# Substitutions in a nanobody directed at a head-to-tail stopper

A tryptophan, with its broad aromatic ring, is the landmark of this site on a head-to-tail stopper protein. An acidic loop lies on one side of it and a largely nonpolar patch on the other.

Target sequence, possibly a single domain of the protein: MERIDEDTVTFVKIGKGGRSDRGIPQAVEESSEDVEWCSFQPLGVHYHVTDVSLPDATDRCLAPPVPAAIECKAGDKLTFHGVSHLVLGVRDHWDKGKLQHLTVITKRWEQ

Starting nanobody: DVQLVESGGGLVQPGGSLRLSCAASESSFSDYMMAWYRQGPGEQRELVAMINRRGKTRYADSVKGRFTISRDNAKNMVYLLMSNLRPEDTAVYYCNRLYAEPWGQGTQVTVSS

Predicted complex (target, then binder):
Amino acid sequence: MERIDEDTVTFVKIGKGGRSDRGIPQAVEESSEDVEWCSFQPLGVHYHVTDVSLPDATDRCLAPPVPAAIECKAGDKLTFHGVSHLVLGVRDHWDKGKLQHLTVITKRWEQ
Amino acid sequence: DVQLVESGGGLVQPGGSLRLSCAASESSFSDYMMAWYRQGPGEQRELVAMINRRGKTRYADSVKGRFTISRDNAKNMVYLLMSNLRPEDTAVYYCNRLYAEPWGQGTQVTVSS
């Protein structure tokens, strides 16, 4: 019996250590890690723009407070169901001094 | 709008068992990952157990082997079976969709020697 894993998102760290044939710095994937127990959601019609300075955002990923999610930053990539998403920003959620989860704001990767 | 009502808490002796229940309102329950959290007096809220849409589970190390989360999508119910209870399990227990806010009132579990 096969189950579709709808809760795992791949977090990909992106760096600028690569070079093109002409020596121009270019993005390279430095590492990736599968993070289980994520909730990848489209931003709905009730998306509140006053709390987000990221008008191009299309989706968000709620993630557990594991190192890959904690270290996630704008410019990184998420991959979900074979689709790449550019990380636009990350919000952390705290309760009484304990990090509870992260919300990663993304947009569809433009090709 | 989903509303979640926890029940089944109470006073129990160490080593005892309780089953907590969480009733969800009618809509789209099966589309969510669900979780039980707990918060002791003056403590940070702790994620205790979680269950995905397909029934896969994960537990905090402090309860692994003693607690079992389950769900009944036909009845819109989530359960937490707690066994071999210890005084440190004393807390208000909350049911919610994983990562969601706000929280309900919860159900008190008190384990006293």

All structures and binding effects described here were computed, and none was measured. Both chains are numbered sequentially, without an antibody numbering scheme.

In the starting model, the binder's Met33, Met50 and much of CDR2 gathered around target Trp37. Basic CDR2 side chains paired with the target's Glu6, Asp7 and Glu36, while Tyr99 of CDR3 covered the nonpolar patch. A script chose the substitutions, and each trial was built on and compared with the best design so far, called the reference.

## Trial 1: K56Y/R58E

K56Y/R58E was predicted to be severely damaging, leaving no reliable pose. In the reference, both CDR2 residues lay against target Trp37 and formed salt bridges with Glu36. Tyrosine removed a positive charge and glutamate reversed the other, which probably suited this acidic surface poorly.

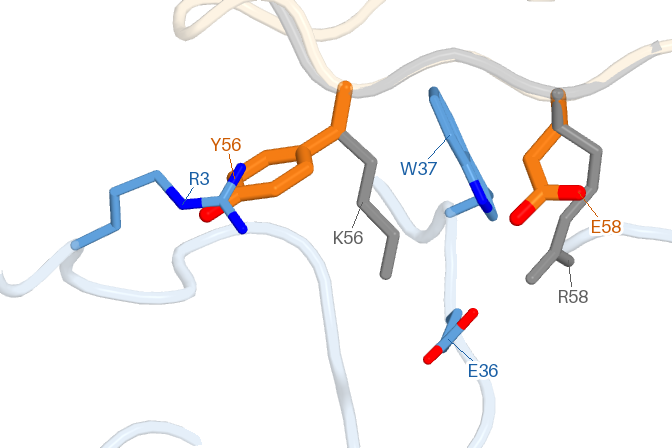
K56Y/R58E overlaid on the reference pose, with old side chains in gray, new ones in orange and target Arg3, Glu36 and Trp37 in blue. Each close-up shows one of several predicted models, with close polar atoms joined by dashes; a bond that most other predictions lack is treated as absent in the text.

## Trial 2: I51V/R53H

The predicted effect of I51V/R53H was strongly negative, and the binder could not be placed with confidence. Its Ile51 had only grazed target Trp37, whereas Arg53 had formed a salt bridge with Asp7. Histidine is shorter and mostly uncharged, making it the likelier cause.

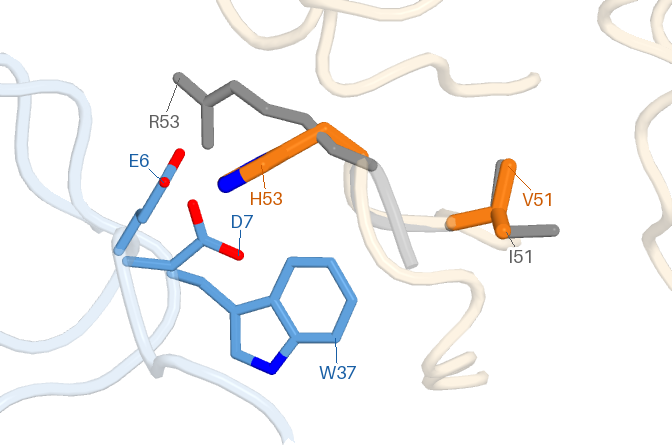
I51V/R53H overlaid on the reference pose, with target Glu6, Asp7 and Trp37.

## Trial 3: R53G/Y99L

R53G/Y99L was computed to be highly unfavorable, with no dependable pose. Glycine removed the side chain that paired with target Asp7. Leucine replaced a tyrosine that hydrogen-bonded to the backbone of target Trp37 and rested on Leu62, Ala63, Pro64 and His101. Either loss could have been responsible.

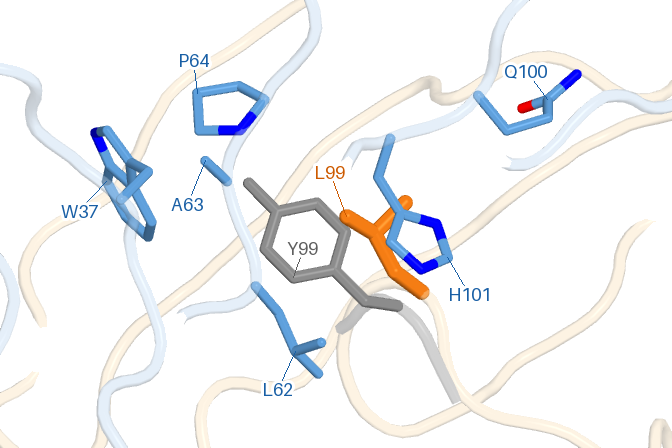
Y99L overlaid on the reference pose, with target Trp37, Leu62, Pro64 and His101.

## Trial 4: M50V/Y99W/A100S

Together, M50V/Y99W/A100S were predicted to be deleterious. The binder's Val50 still touched target Trp37, Trp99 kept the tyrosine's contacts and added a backbone hydrogen bond to target His101, and Ser100 made only glancing contact.

The framework shifted, however. Binder Gln39 gained a hydrogen bond to target Lys96, but Arg45 lost its backbone bond to target Gln100 and approached the like-charged Lys96. These changes may have outweighed the gains.

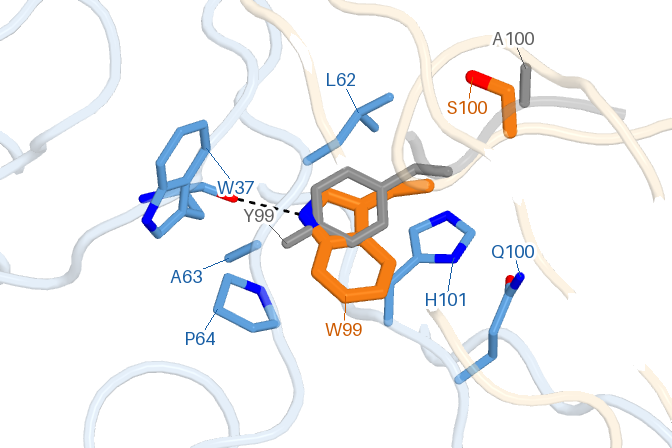
Y99W/A100S with target Trp37, Leu62, Gln100 and His101.

## Trial 5: I51W/N52G

I51W/N52G was predicted to be beneficial and became the reference. Binder position 51 remained marginal to the interface, while glycine gave up Asn52's hydrogen bond to target Asp7 and most of its contact with Trp37.

In exchange, the backbone of binder Arg53 formed hydrogen bonds with target Asp5. Binder Met33 moved from target Asp7 to Glu6, and Arg54 lost its salt bridge to Glu6. Small, flexible glycine may have let CDR2 settle against the acidic loop, although neither substitution was tested alone.

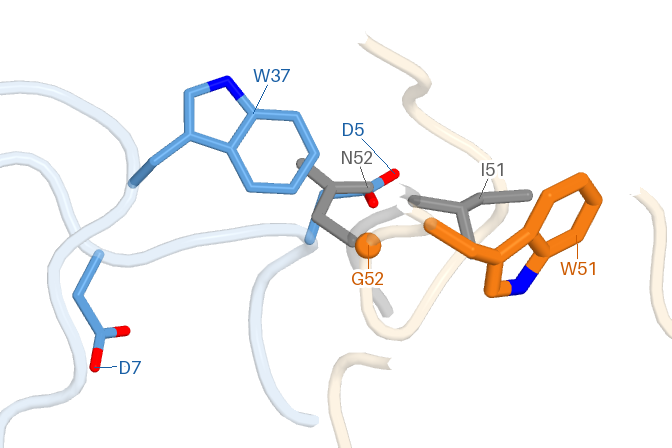
I51W/N52G with target Asp5, Asp7 and Trp37.

## Trial 6: M33V/R54Y/K56H

M33V/R54Y/K56H was predicted to be harmful, and the binder adopted a different pose. Its Met33 had contacted target Glu6, Trp37 and Ser39, Arg54 had lain along Glu2 and Asp5, and Lys56 now bridged Glu6 and Glu36 in the reference. All three replacements instead touched target Glu71. Loss of the lysine's charge plausibly helped to dislodge the binder.

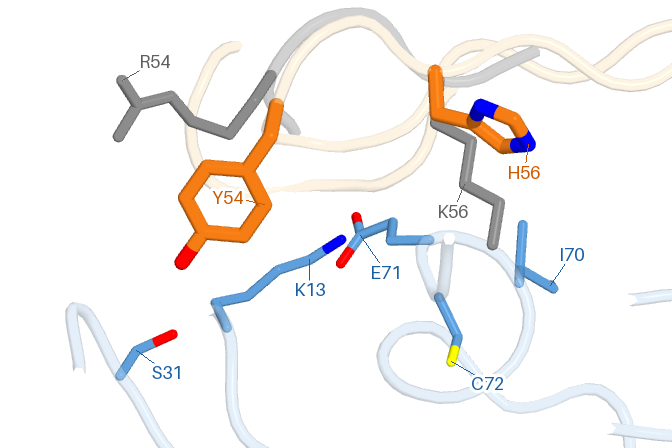
R54Y/K56H with target Lys13, Ile70 and Glu71, the old binder overlaid on the new pose.

## Trial 7: G52F/R58M

The computed effect of G52F/R58M was negative. Both binder positions left target Trp37 as the pose changed, with Phe52 meeting target Asp92, Trp94 and Leu99, and Met58 meeting Trp94 and Gly97. The original site may have had no room for a ring in place of glycine, although the loss of Arg58 could also have contributed.

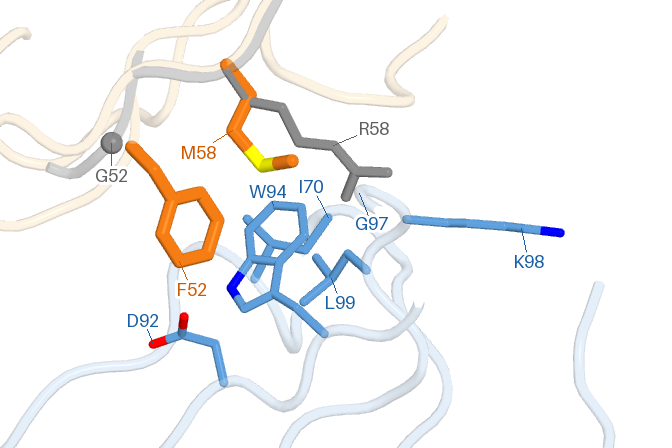
G52F/R58M with target Asp92, Trp94, Gly97 and Leu99, the old binder overlaid on the new pose.

## Trial 8: R54K/K56I/T57R

R54K/K56I/T57R was predicted to be very damaging, and no convincing complex emerged. Binder position 54 kept its charge beside target Asp5, and position 57 had scarcely reached Trp37. Isoleucine, however, could not reproduce Lys56's salt bridges to target Glu6 and Glu36, and an arginine next door apparently did not compensate.

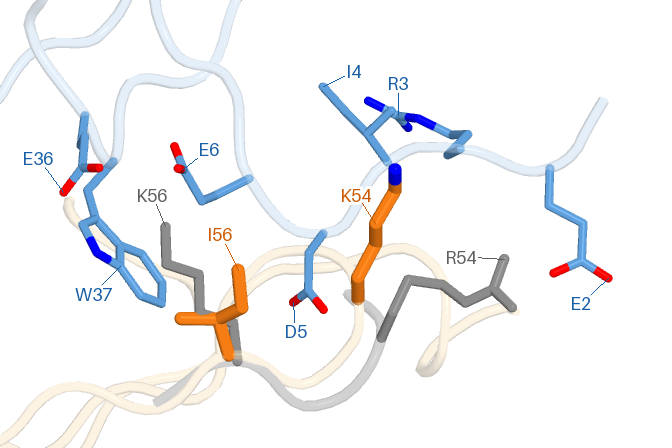
R54K/K56I overlaid on the reference pose, with target Asp5, Glu6, Glu36 and Trp37.

## Trial 9: D31L/M50V

For D31L/M50V, the predicted effect was strongly negative. Local contacts did not explain this, since binder position 31 still brushed target Arg3 and position 50 still lay against Trp37.

Elsewhere, the backbones of binder Arg53 and Arg54 lost hydrogen bonds to target Asp5. Binder Gln44 gained one to the backbone of target Gly97, while Arg45 again approached Lys96. The shorter valine may have altered how the binder sat.

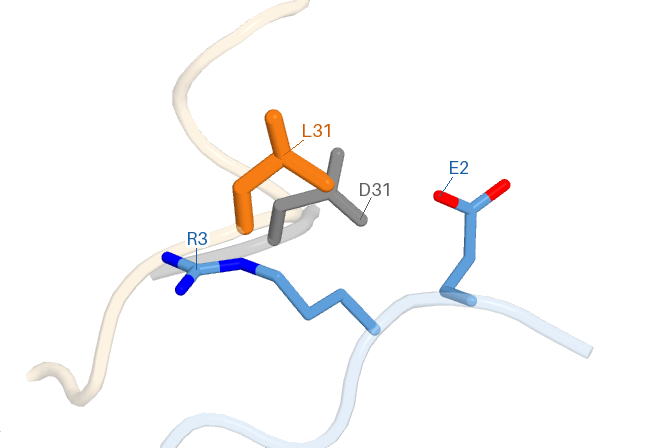
D31L with target Glu2 and Arg3.

## Trial 10: G52N/R53H/Y99W

G52N/R53H/Y99W was computed to be markedly unfavorable, with the pose left uncertain. It restored the binder's original asparagine, enlarged the ring over the nonpolar patch and removed Arg53, which lay along target Ile4 and Asp5 and paired with Asp7. Since Trp99 had retained a pose in trial 4, suspicion fell more on the CDR2 substitutions.

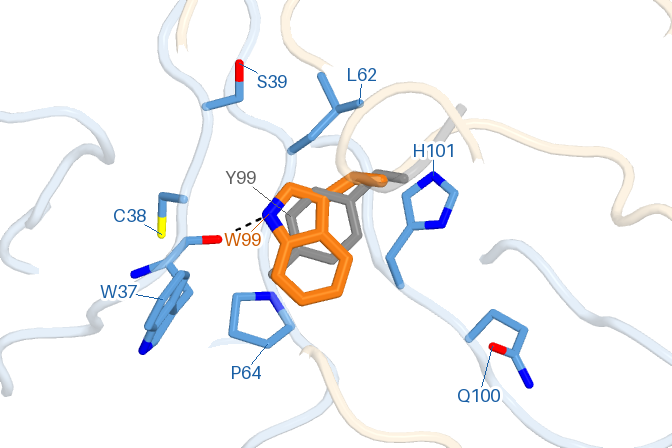
Y99W with target Trp37, Leu62, Pro64 and His101.

## Trial 11: M50V/R53S

M50V/R53S was predicted to be highly deleterious and gave no trustworthy pose. Earlier designs with Val50 had scored poorly but kept its contact with target Trp37. The further disruption therefore pointed to serine, which has neither the reach nor the charge to replace Arg53's salt bridge with target Asp7.

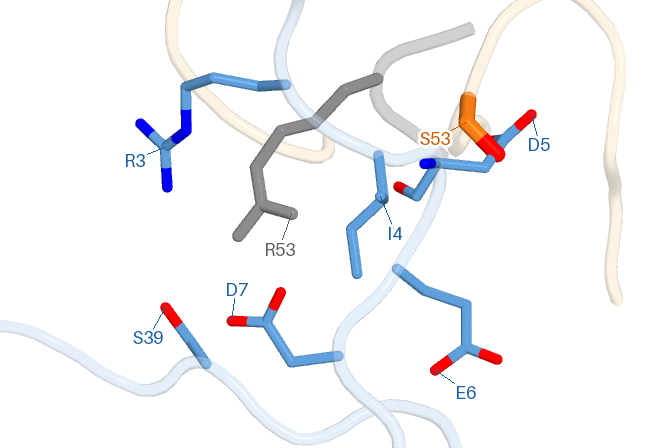
R53S overlaid on the reference pose, with target Ile4, Asp5 and Asp7.

## Trial 12: R54Y/R58W/Y99I

A large negative effect was predicted for R54Y/R58W/Y99I, which had no well-defined pose. Aromatic rings replaced the arginines beside target Asp5 and Trp37, while branched isoleucine replaced the flat ring over target Leu62 and Pro64. Changes in charge and in shape could not be disentangled.

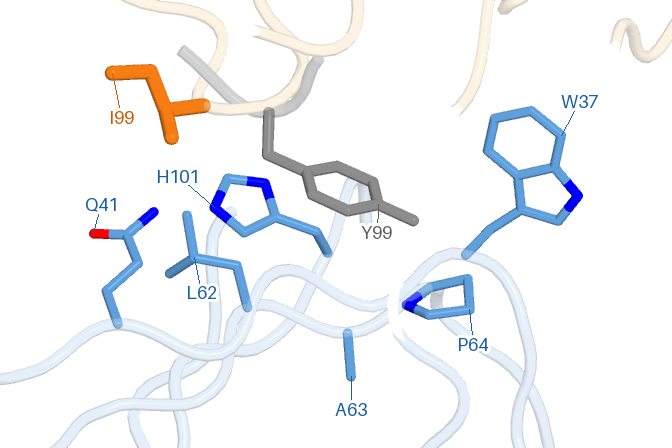
Y99I overlaid on the reference pose, with target Trp37, Leu62, Pro64 and His101.

## Trial 13: M50V/K56R

Predictions marked M50V/K56R as very harmful. Both binder residues still touched target Trp37, but Arg56 paired with Asp5 instead of Glu6 and Glu36. Binder Arg53 shifted toward target Glu6 and lost its backbone hydrogen bonds to Asp5. Keeping the positive charge thus did not preserve the network, although Val50 may have shared the blame.

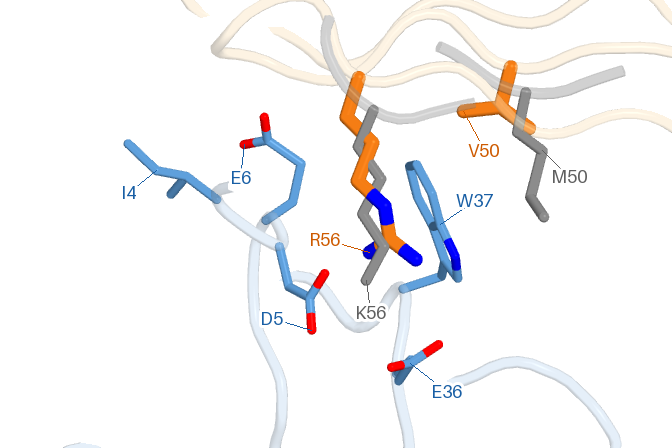
M50V/K56R with target Asp5, Glu6, Glu36 and Trp37.

## Trial 14: G52K/G55R/K56S

G52K/G55R/K56S was predicted to be severely deleterious, and the binder found no consistent position. Long side chains replaced two glycines near target Asp5, including Gly55, whose backbone had hydrogen-bonded to it. Serine removed the salt bridges to target Glu6 and Glu36. Despite the net gain in positive charge, the loop probably no longer fitted.

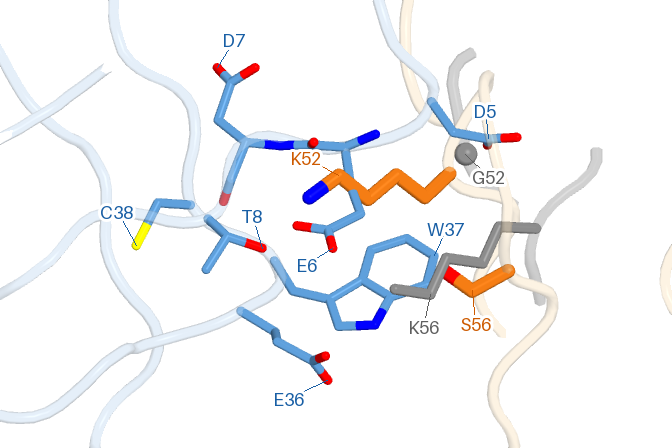
G52K/K56S overlaid on the reference pose, with target Asp5, Glu6, Glu36 and Trp37.

## Trial 15: W51H/R53T/L98R

W51H/R53T/L98R was computed to be strongly unfavorable, without a credible pose. The binder's Trp51 and Leu98 had only skimmed target Trp37. The clearest loss was again Arg53's salt bridge to target Asp7, although a new charge at position 98 may also have been costly.

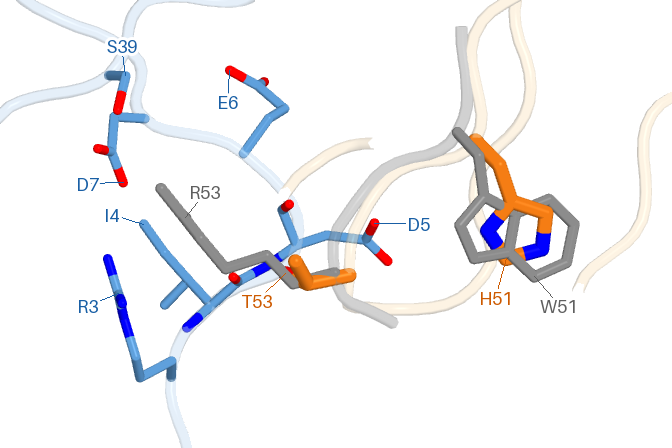
W51H/R53T overlaid on the reference pose, with target Ile4, Asp5 and Asp7.

## Trial 16: T57Q/L98S/Y99F

The predicted effect of T57Q/L98S/Y99F was sharply negative, and the pose was unresolved. Binder positions 57 and 98 had made little contact with target Trp37. Phenylalanine kept the ring at position 99 but lacked the hydroxyl, suggesting that the hydrogen bond to the Trp37 backbone mattered. Serine might also have deprived CDR3 of nonpolar support.

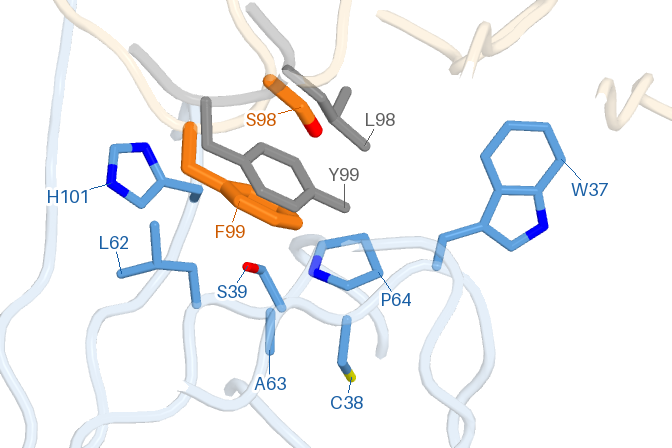
L98S/Y99F with target Trp37, Leu62, Pro64 and His101.

## Trial 17: W51R/R54Y/T57S

W51R/R54Y/T57S was predicted to be advantageous and was carried forward as the reference. Binder positions 51 and 57 stayed at the fringe of target Trp37. Tyr54 kept the backbone hydrogen bond to target Asp5 and spread over Arg3, Ile4 and Asp5, whereas the arginine had touched Glu2 and Asp5. Binder Tyr99 also gained contact with target Cys38.

A neutral ring may suit the surface near target Arg3 better than another positive charge. However, R54Y was never isolated, and it had not rescued trials 6 and 12, where other interface residues were replaced.

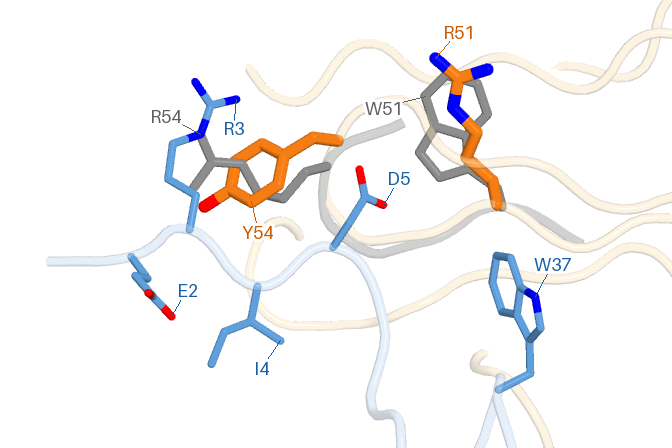
W51R/R54Y with target Arg3, Ile4, Asp5 and Trp37.

## Trial 18: R51S/R53Q/Y99R

R51S/R53Q/Y99R was predicted to be highly damaging, with no reliable placement of the binder. Position 51 was peripheral, but glutamine could not form Arg53's salt bridge to target Asp7. Arginine at position 99 also brought a charge to the patch around target Leu62 and Pro64, where it was probably ill suited.

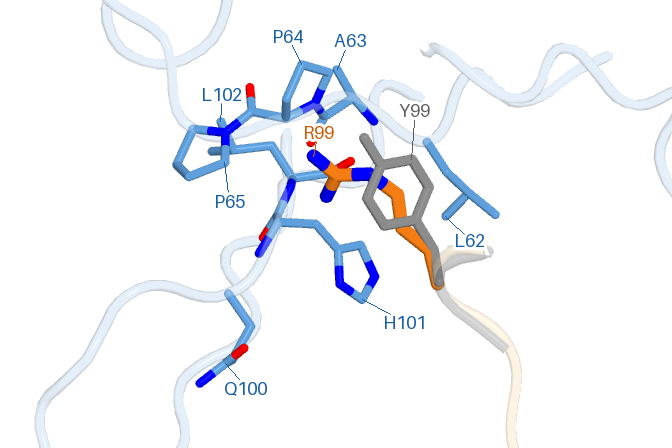
Y99R overlaid on the reference pose, with target Leu62, Ala63, Pro64 and His101.

## The resulting design

The best design came from trial 17 and differed from the start by I51R/N52G/R54Y/T57S, all in CDR2. It was predicted to be an improvement on the starting nanobody, with moderate confidence in the modelled interface.

Final sequence: DVQLVESGGGLVQPGGSLRLSCAASESSFSDYMMAWYRQGPGEQRELVAMRGRYGKSRYADSVKGRFTISRDNAKNMVYLLMSNLRPEDTAVYYCNRLYAEPWGQGTQVTVSS

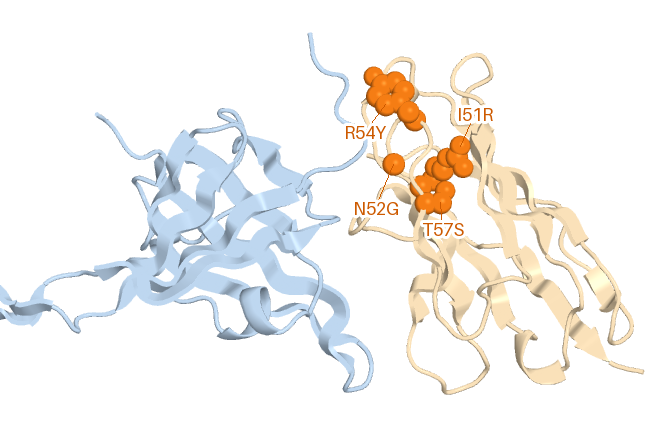
The whole final complex, with the target in pale blue, the binder in pale orange and side chains that differ from the start as orange spheres.

## What the target asks of a binder

The predictions favored precisely placed positive charges in CDR2: Arg53 for target Asp7, and Lys56 for target Glu6 and Glu36. Between and beside them, the best design had glycines at positions 52 and 55, which probably helped the loop backbone approach target Asp5, and a tyrosine at 54 covering target Arg3 and Ile4.

Around target Trp37, the predictions favored the long side chains of binder Met50 and Arg58, with Leu98 alongside and Met33 nearby. Tyr99 supplied both a ring for the nonpolar patch and a hydrogen bond to the Trp37 backbone. Framework Gln44 and Arg45 held the target segment from Asp95 to Gln100, while positions 51 and 57 contributed little direct contact.

The predictions argued against replacing Arg53, Lys56, Arg58 or Tyr99, shortening Met50, adding bulk at position 52, or bringing Arg45 close to target Lys96. Because every trial combined substitutions, these preferences remain inferences from recurring patterns.